The target is a DUF6527 family protein from Microbacteriaceae.

Target sequence: MTASHLRPQFVELIPAQLAEGVLYISTQYKTAVHLCPCGCGNRSVTPISPAQWALKWDGAEVSLWPSVGNWGFPCKSHYVIRDGRVHWASRWTEAQIERGAQRDRADRQSYYRAVRRPAEPDASGWRRHLPGFLRTAARAIRSHPDDS

Starting binder sequence: MKNYFEVMLKFPDGDEAKIYITKDKTDALRVLIAIVKAASNADVYVRDSNGKGKVIEAYHKGKKTTYKL

Predicted complex (target, then binder):
């Protein structure tokens, strides 16, 4: 069955059997999982991390950032989830996929600019939970000048 | 001057994700309550970006709390 809407469901553990039309969000394992809306039964996984803003939830509907591309599935499905709705993307060329990735990076940069990265307020709570591996990960990915 | 509020989801390992941002404090609190209703076992809070990340309101496992991060 093709799904046109994904209903968010927060869980501690992703269930062994997933329901169609549900996007499961694990508050324990920093991941979101849904069945491909094309009906193929494969699981699409979205990591949730501080380095990437992959999930937005406005209290009712969920959006995933960026588009979802299931290139390893036989269906090769790709779509955007915005405000809970599945927007099927046309088949993209490699150039179009690369431009989409650049747009997603620009969207994240605009978000950080708009919200003002967590500037140096007192970092006592937040930064205590960022051990040195995040600095190492940031160093590994700081090949682009996005830390203004 | 930037007046905005961030709704944060806190994970057990200490990582946090910004899942909503708004310039309207009431809107941020609305979303916070919606998360508490949708995810009663989640750790969530609203912080004021202009207050140097000051926490406005927090819920731990569905219970409103005086938080420390």
């Amino acid at each position: 069955m093709t799904a046109s809407h994904l209903r968010p469901q927060f869980v501690e553990l992703i269930p062994a059997q997933l329901a169609e039309g549900v996007l499961y969000i694990s508050t324990q394992y920093k991941t979101a999982v849904h069945l491909c809306p094309c009906g193929c039964g494969n699981r699409s996984v979205t990591p949730i991390s501080p380095a990437q803003w992959a999930l937005k939830w406005d209290g009712a509907e969920v959006s995933l950032w960026p588009s979802v591309g299931n290139w390893g599935f036989p269906c090769k499905s790709h779509y955007v989830i915005r405000d809970g709705r599945v927007h099927w993307a046309s088949r993209w060329t490699e150039a179009q996929i690369e431009r989409g990735a650049q747009r997603d990076r620009a969207d994240r940069q605009s978000y950080y600019r708009a919200v003002r990265r967590p500037a140096e307020p007192d970092a006592s709570g937040w930064r205590r939970h960022l051990p040195g591996f995040l600095r190492t990960a940031a160093r590994a990915i700081r090949s682009h000048p996005d830390d203004s | 001057m930037k007046n905005y509020f961030e709704v944060m989801l806190k994970f057990p390992d200490g990582d946090e994700a910004k899942i909503y941002i708004t310039k309207d404090k009431t809107d941020a609190l609305r979303v916070l309550i919606a998360i508490v209703k949708a995810a009663s076992n989640a750790d969530v809070y609203v912080r004021d970006s202009n207050g140097k990340g000051k926490v406005i309101e927090a819920y731990h496992k569905g219970k409103k709390t005086t938080y420390k991060l």

All structures here are computed rather than measured, so every effect on binding is a prediction.

## Variant 1

Carrying p.Ala38Arg/p.Asn41Leu/p.Tyr45Phe/p.Leu69Gln, the binder is predicted to bind much like the parent sequence, the best design so far. Arg38, in the binder's first helix, rests against target Phe10 and Trp57 as alanine did. Leu41 still touches target Glu12 but cannot make asparagine's hydrogen bond. Positions 45 and 69 form no lasting contacts, and the mutations are not retained.

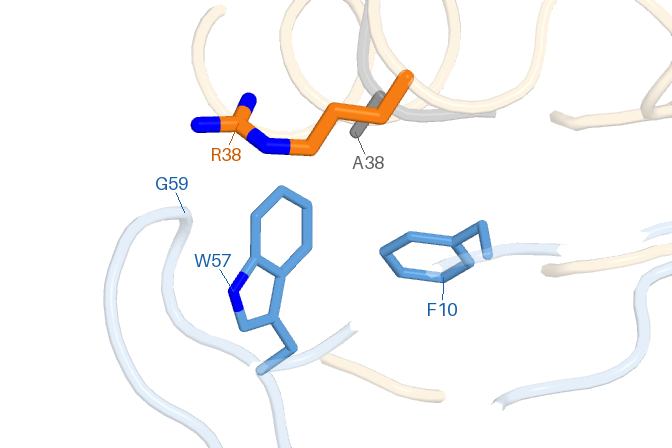
Binder p.Ala38Arg beside target Phe10, Trp57 and Gly59, with the old side chain gray, the new one orange and target residues blue. Only one of the repeated predictions is pictured each time, with dashes for its possible hydrogen bonds; the text goes by what most predictions agree on, which may be fewer bonds.

## Variant 2

For binding to the target, p.Lys18Arg/p.Ser49Pro is a probable wash. Position 18, in the binder's second strand, keeps its positive charge and only grazes the target, now at Trp53 and Leu55. Loop position 49 stays unengaged. The parent sequence stands.

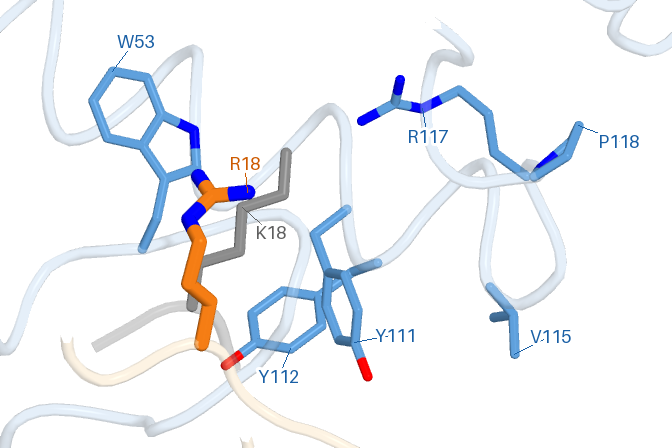
Binder p.Lys18Arg near target Trp53, Tyr111, Tyr112 and Val115.

## Variant 3

Given p.Arg30Gln/p.Ser49Asp, the binder will likely bind the target less well. Arg30, in the binder's helix, donates a hydrogen bond to the backbone of target Asp58, which the shorter glutamine may be unable to reach. Asp49 merely brushes target Pro118, and the shifted binder loses packing against target Tyr111 and Phe10. Both mutations are dropped.

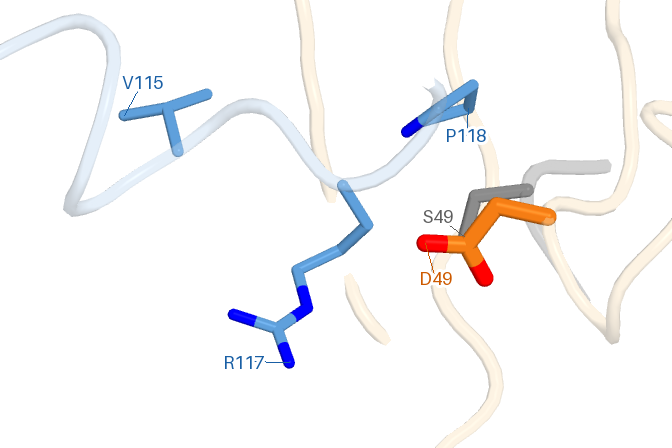
Binder p.Ser49Asp near target Val115, Arg117 and Pro118.

## Variant 4

Assuming the binder acquires p.Leu9Asn/p.Ala38Leu, the complex is expected to be far less stable. No reliable binding arrangement emerges, so the new contacts are unknown. Leu9, in the binder's first strand, only skims target Thr27, but a polar replacement might disturb the binder's own packing. Leucine at 38 could also fit awkwardly against target Phe10 and Trp57. Neither is kept.

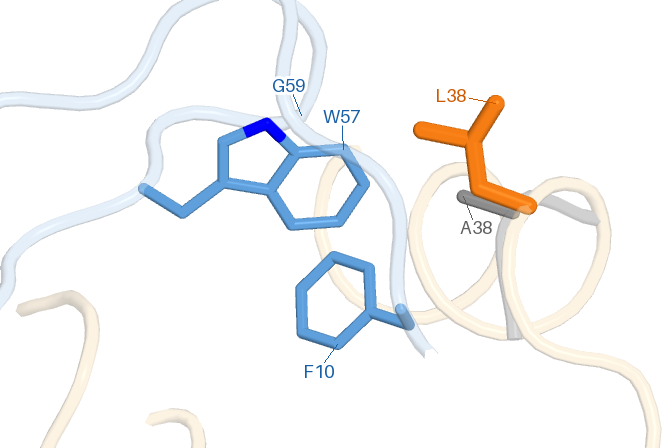
Binder p.Ala38Leu overlaid on the parent's pose, with target Phe10, Trp57 and Gly59.

## Variant 5

With p.Lys10Asp/p.Tyr20Leu, predicted affinity falls sharply. The binder's Tyr20, in the second strand, lies against target Lys56 and Asp58, whereas leucine meets only Asp58. Asp10 reverses a charge on the first strand and faintly touches target Gly132 and Phe133. The binder docks differently, and either mutation could be responsible. Both are discarded.

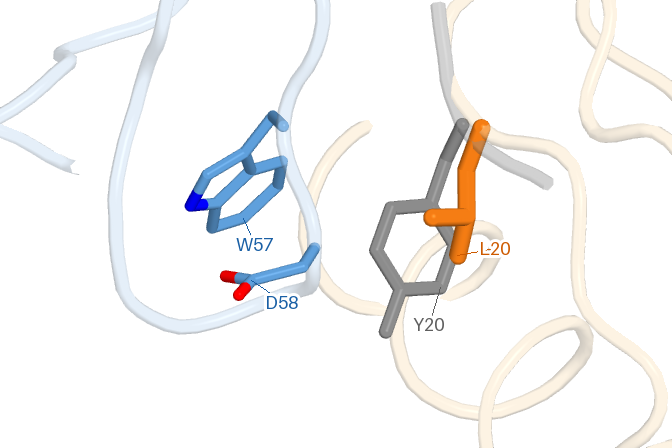
Binder p.Tyr20Leu beside target Trp57 and Asp58, with the old binder overlaid on the new pose.

## Variant 6

Grafting p.Tyr4Thr/p.Leu9Thr onto the parent sequence greatly loosens its modelled grip, and the pair is rejected. The binder's loop residue 4 loses its contact with target Val115, while Thr9 grazes target Thr27 just as leucine did. This modest change hardly explains the result, although a second setback with a polar residue at 9 suggests a structural role for leucine.

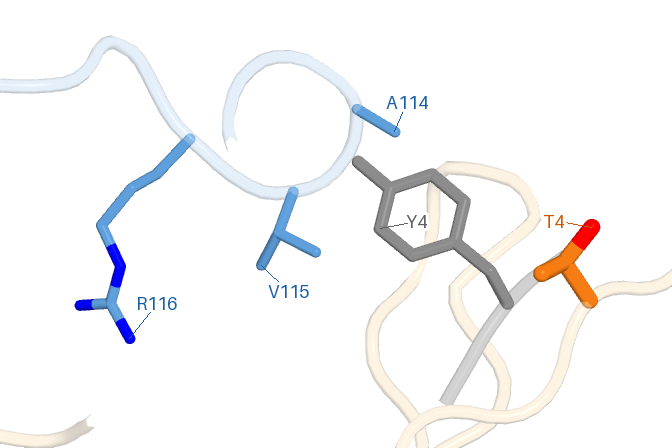
Binder p.Tyr4Thr near target Ala114, Val115 and Arg116.

## Variant 7

Carrying p.Tyr4Trp/p.Ile21Arg/p.Ile35Phe/p.Arg47Ala, the binder is predicted to bind better, and this becomes the parent sequence. In the helix, Ile35 touches only target Trp57, while phenylalanine reaches both Trp57 and Phe10. A ring spanning two aromatic residues is a plausible source of the gain, though it is not isolated. Binder position 47 remains unengaged, and Trp4 and Arg21 give up contacts in the region of target Tyr111 and Val115, which therefore seems dispensable.

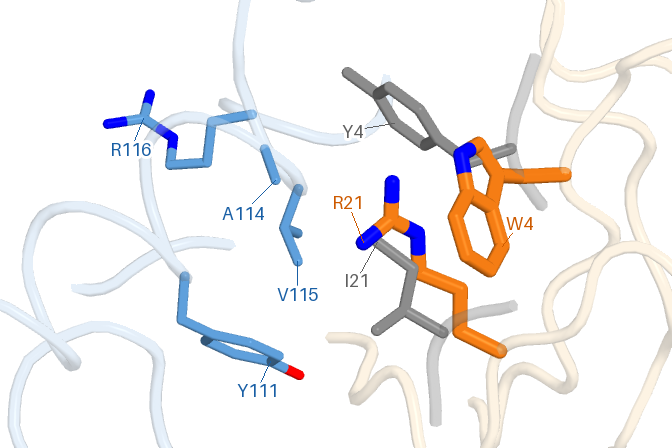
Binder p.Ile21Arg and p.Tyr4Trp near target Tyr111, Ala114, Val115 and Arg116.

## Variant 8

At this interface, p.Phe11Leu/p.Ala38Leu is a probable severe impairment. The binder's Phe11, in the first strand, covers target Thr27 and Lys30, but leucine retains only Lys30. Leu38 adds target Trp57 to its contact with Phe10, yet binder residues 39, 41 and 42 lose their packing. The bulkier residue may be displacing that loop. The parent sequence is unchanged.

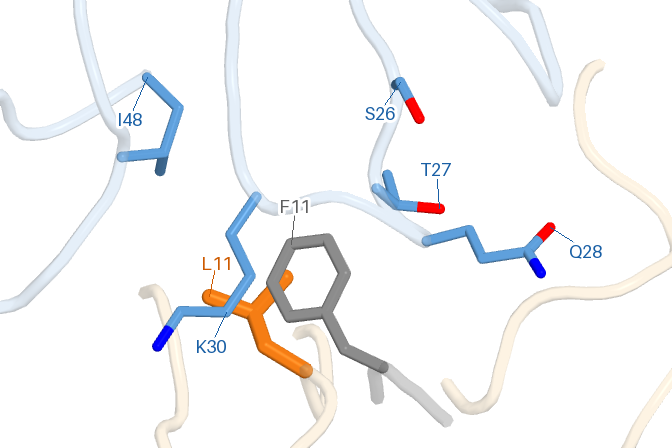
Binder p.Phe11Leu with target Thr27, Gln28, Lys30 and Ile48.

## Variant 9

If the binder receives p.Phe11Trp/p.Val31Leu/p.Ala39Leu/p.Ser49Ala, it will likely bind far worse. The model finds no dependable placement for it. Three mutations enlarge binder residues already touching the target: Phe11 at Thr27 and Lys30, Val31 at Asp58, and Ala39 at Phe10. Crowding is a reasonable but unproven explanation, and the set is not adopted.

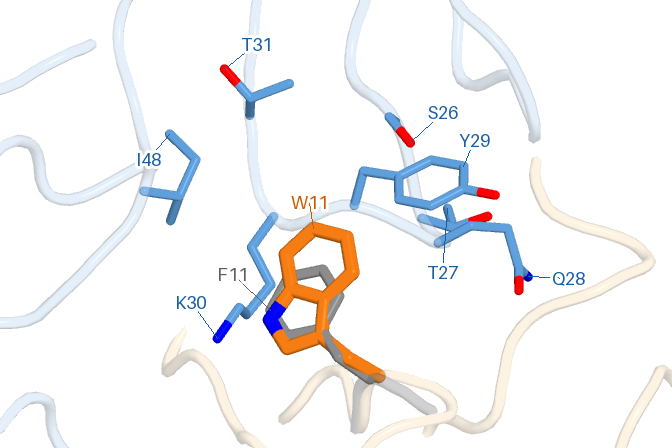
Binder p.Phe11Trp overlaid on the parent's pose, with target Thr27, Gln28, Lys30 and Ile48.

## Variant 10

Should the binder acquire p.Ile19Leu/p.Ala42Tyr, the complex is predicted to be much less stable. Leu19 preserves the second strand's backbone hydrogen bond with target Trp57 and adds contact with target Leu55. Loop residue Tyr42 keeps target Thr27, adds Gln28 and hydrogen-bonds to the backbone of Val11, while binder Asn41 loses packing on target Glu12. These mostly added contacts do not account for the decline. Neither mutation is retained.

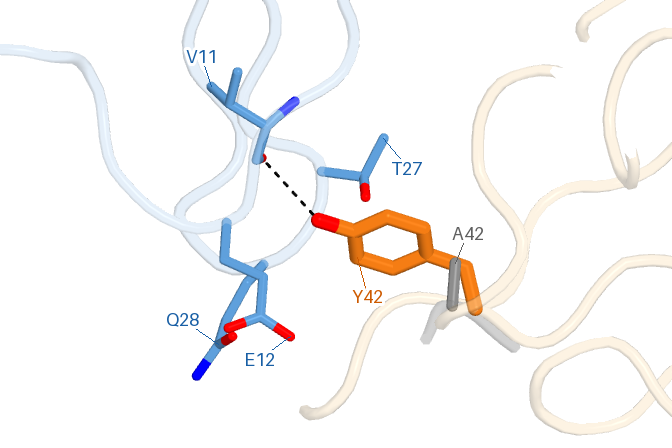
Binder p.Ala42Tyr with target Val11, Glu12, Thr27 and Gln28.

## Variant 11

With p.Phe11Leu/p.Ala34His, computed affinity drops steeply. His34, in the helix, keeps alanine's contact with target Trp57 and reaches target Gly59, hydrogen-bonding to its backbone. Binder Leu11 again loses target Thr27. Two large declines sharing this mutation point toward a need for the phenylalanine ring, without clearing histidine. The parent sequence stays.

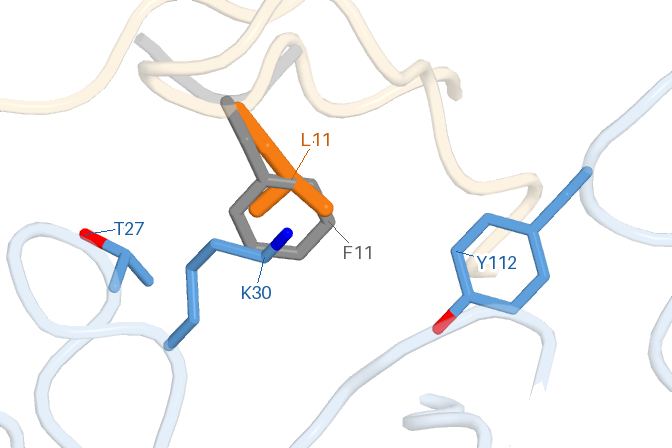
Binder p.Phe11Leu with target Thr27, Lys30 and Tyr112, with the old binder overlaid on the new pose.

## Variant 12

Grafting p.Asn41His/p.Lys61Phe onto the parent sequence leaves its predicted grip about the same. Where the binder's Asn41 engages only target Glu12, histidine hydrogen-bonds to Thr27 and to the backbones of Val11 and Glu12. Binder position 61 loses a marginal contact with target Gln28. Polar bonds on an exposed loop may only replace bonds to water, and the pair is not carried forward.

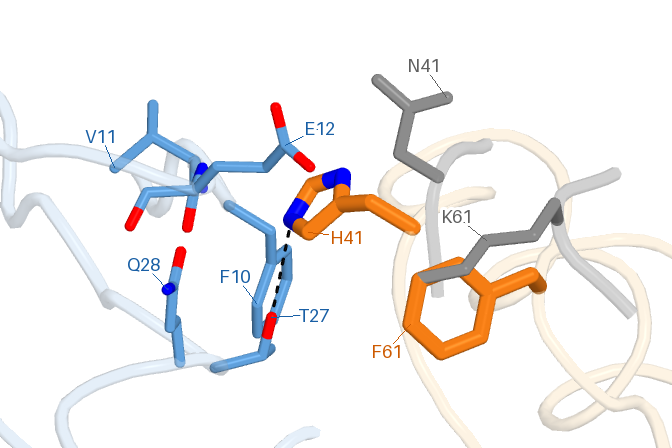
Binder p.Asn41His and p.Lys61Phe with target Val11, Glu12, Thr27 and Gln28.

## Variant 13

Carrying p.Val31Thr/p.Ala38Ser, the binder is expected to bind far worse than the parent sequence, which is kept. Both mutations put hydroxyl groups on the helix's contact face. Position 31 moves from target Asp58 to Trp57, Ser38 stays against target Phe10, and binder Arg30 loses its bond to the Asp58 backbone. Burying hydroxyls without new hydrogen bonds to the target may be costly.

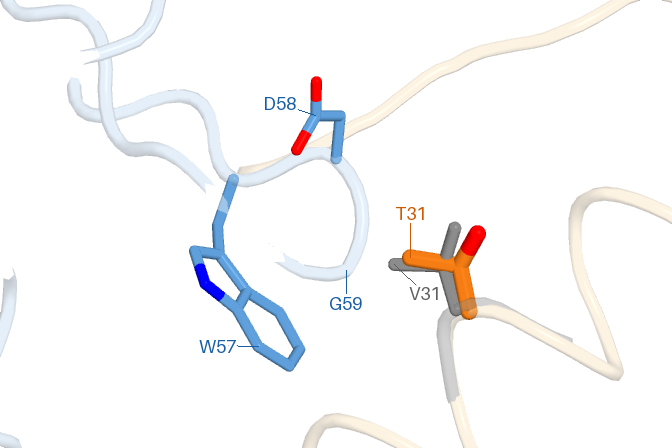
Binder p.Val31Thr with target Trp57, Asp58 and Gly59, with the old binder overlaid on the new pose.

## Variant 14

For target binding, p.Phe11Tyr/p.Asp13Gln is a probable major impairment, and no convincing complex is obtained. The binder's loop residue Asp13 forms a salt bridge with target Lys30 that neutral glutamine cannot reproduce. Tyr11 adds a hydroxyl to the ring that lay against the same lysine and target Thr27. Either could upset this site, and both are set aside.

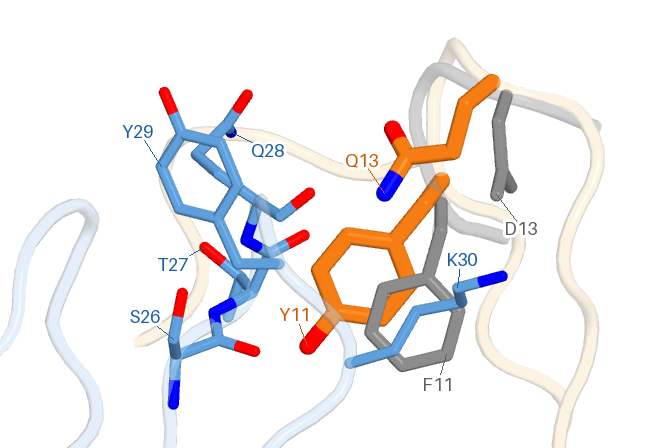
Binder p.Phe11Tyr and p.Asp13Gln overlaid on the parent's pose, with target Thr27, Gln28 and Lys30.

## Variant 15

Given p.Lys18Phe/p.Ala38Tyr, the binder will likely bind much more weakly. Of lysine's glancing contacts, binder Phe18 retains only target Leu55. Tyr38 adds target Trp57 and a hydrogen bond with target Thr27, but binder Asn41 and Ala42 lose their contacts. As with leucine at 38, the neighboring loop seems displaced. Bulk alone is an insufficient explanation, since flexible arginine was tolerated there in variant 1. The pair is dropped.

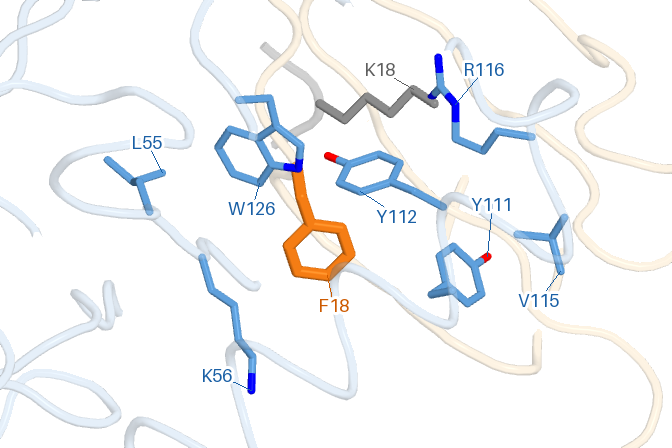
Binder p.Lys18Phe near target Leu55, Tyr111, Val115 and Arg116.

## Variant 16

Assuming the binder acquires p.Ala34Ser/p.Ser49Ala, the complex is predicted to be more stable, and both mutations enter the parent sequence. Ser34 keeps alanine's packing on target Trp57, adds a hydrogen bond to it and touches target Gly59. This small hydroxyl finds a partner, and it is the likelier contributor because binder position 49 remains unengaged. The binder's second strand also gains target Pro50, Trp53 and Leu55, while its Asn41 and Ala42 lose packing.

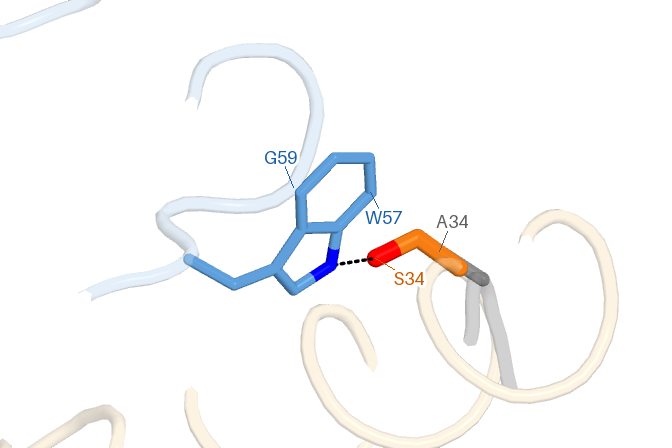
Binder p.Ala34Ser with target Trp57 and Gly59.

## Variant 17

With p.Tyr20Asn/p.Asn41Leu, predicted affinity rises, giving a new parent sequence. Binder position 20 trades packing on target Lys56 and Asp58 for a hydrogen bond to the Trp57 backbone, which leucine did not make in variant 5. This may reinforce the adjacent strand pairing. Leu41 exchanges a hydrogen bond to target Glu12 for packing on Glu12 and Gln28, and binder Val31 loses some packing. Leu41 appeared earlier without a gain, which tentatively points to Asn20.

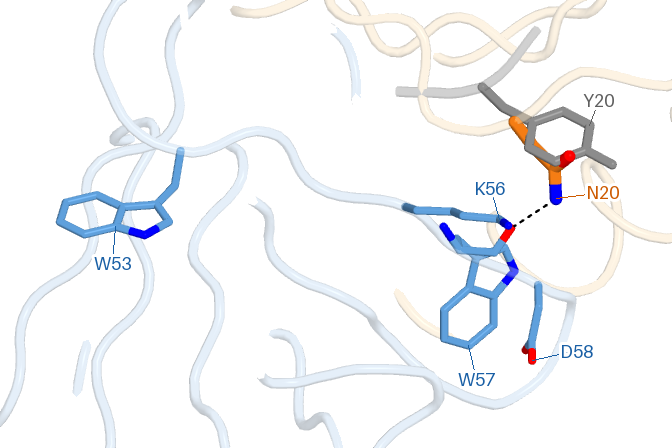
Binder p.Tyr20Asn with target Trp53, Lys56, Trp57 and Asp58.

## Variant 18

Grafting p.Phe35Tyr/p.Ala39Val onto the parent sequence markedly loosens its modelled grip. Tyr35 keeps target Phe10 and Trp57 and adds a hydrogen bond to Thr27, while the larger Val39 remains on Phe10. However, binder Ala38 loses target Trp57, Leu41 loses target Glu12, and Val31 trades its backbone bond with Trp57 for packing. The added bulk may unseat the helix, and neither mutation is kept.

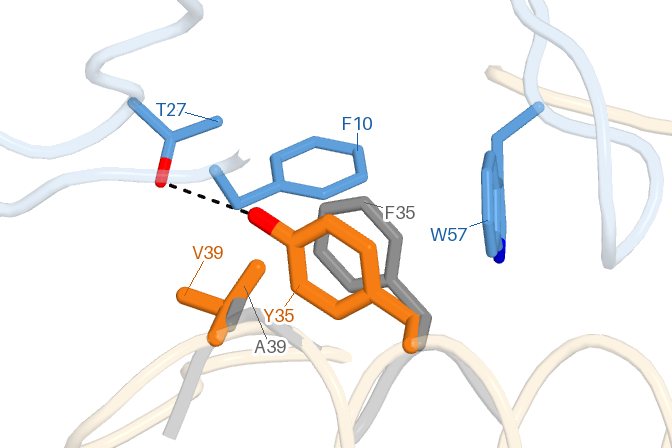
Binder p.Phe35Tyr and p.Ala39Val with target Phe10, Thr27 and Trp57, with the old binder overlaid on the new pose.

## What the predictions favor

The best design is variant 17, which carries p.Tyr4Trp/p.Tyr20Asn/p.Ile21Arg/p.Ala34Ser/p.Ile35Phe/p.Asn41Leu/p.Arg47Ala/p.Ser49Ala. It is predicted to bind far better than the starting binder, with a confidently modelled interface.

Final binder sequence: MKNWFEVMLKFPDGDEAKINRTKDKTDALRVLISFVKAASLADVYVADANGKGKVIEAYHKGKKTTYKL

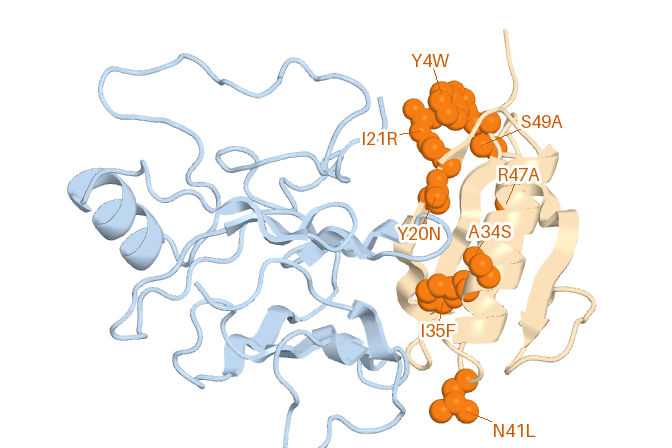
The final complex, with the target pale blue, the binder pale orange and side chains that differ from the start as orange spheres.

Because mutations always come in groups, the preferences at individual positions are inferences. The predictions favor a binder centered on target Trp57 and Phe10. Its helix presents phenylalanine at 35 across both rings and a small hydrogen-bonding serine at 34, with alanine at 38 and 39. Binder Ile19 and Asn20 bond to the Trp57 backbone, Val31 also bonds with Trp57, and the long Arg30 reaches the backbone of target Asp58.

At target Thr27 and Lys30, the predictions favor binder Leu9 and Phe11, with acidic residues at 13 and 15 pairing with the lysine. Binder position 41 accepts polar or nonpolar side chains, and contact with target Tyr111 and Val115 appears unnecessary.

The models argue against replacing binder Phe11, making position 9 polar, removing the charge at 13 or 30, and placing unpartnered hydroxyls at 31 and 38. They also disfavor leucine or tyrosine at 38 and added bulk at 39 or 42. Several such variants gain contacts yet are predicted to bind much worse, so a new contact seems most useful when the helix stays seated on target Phe10 and Trp57.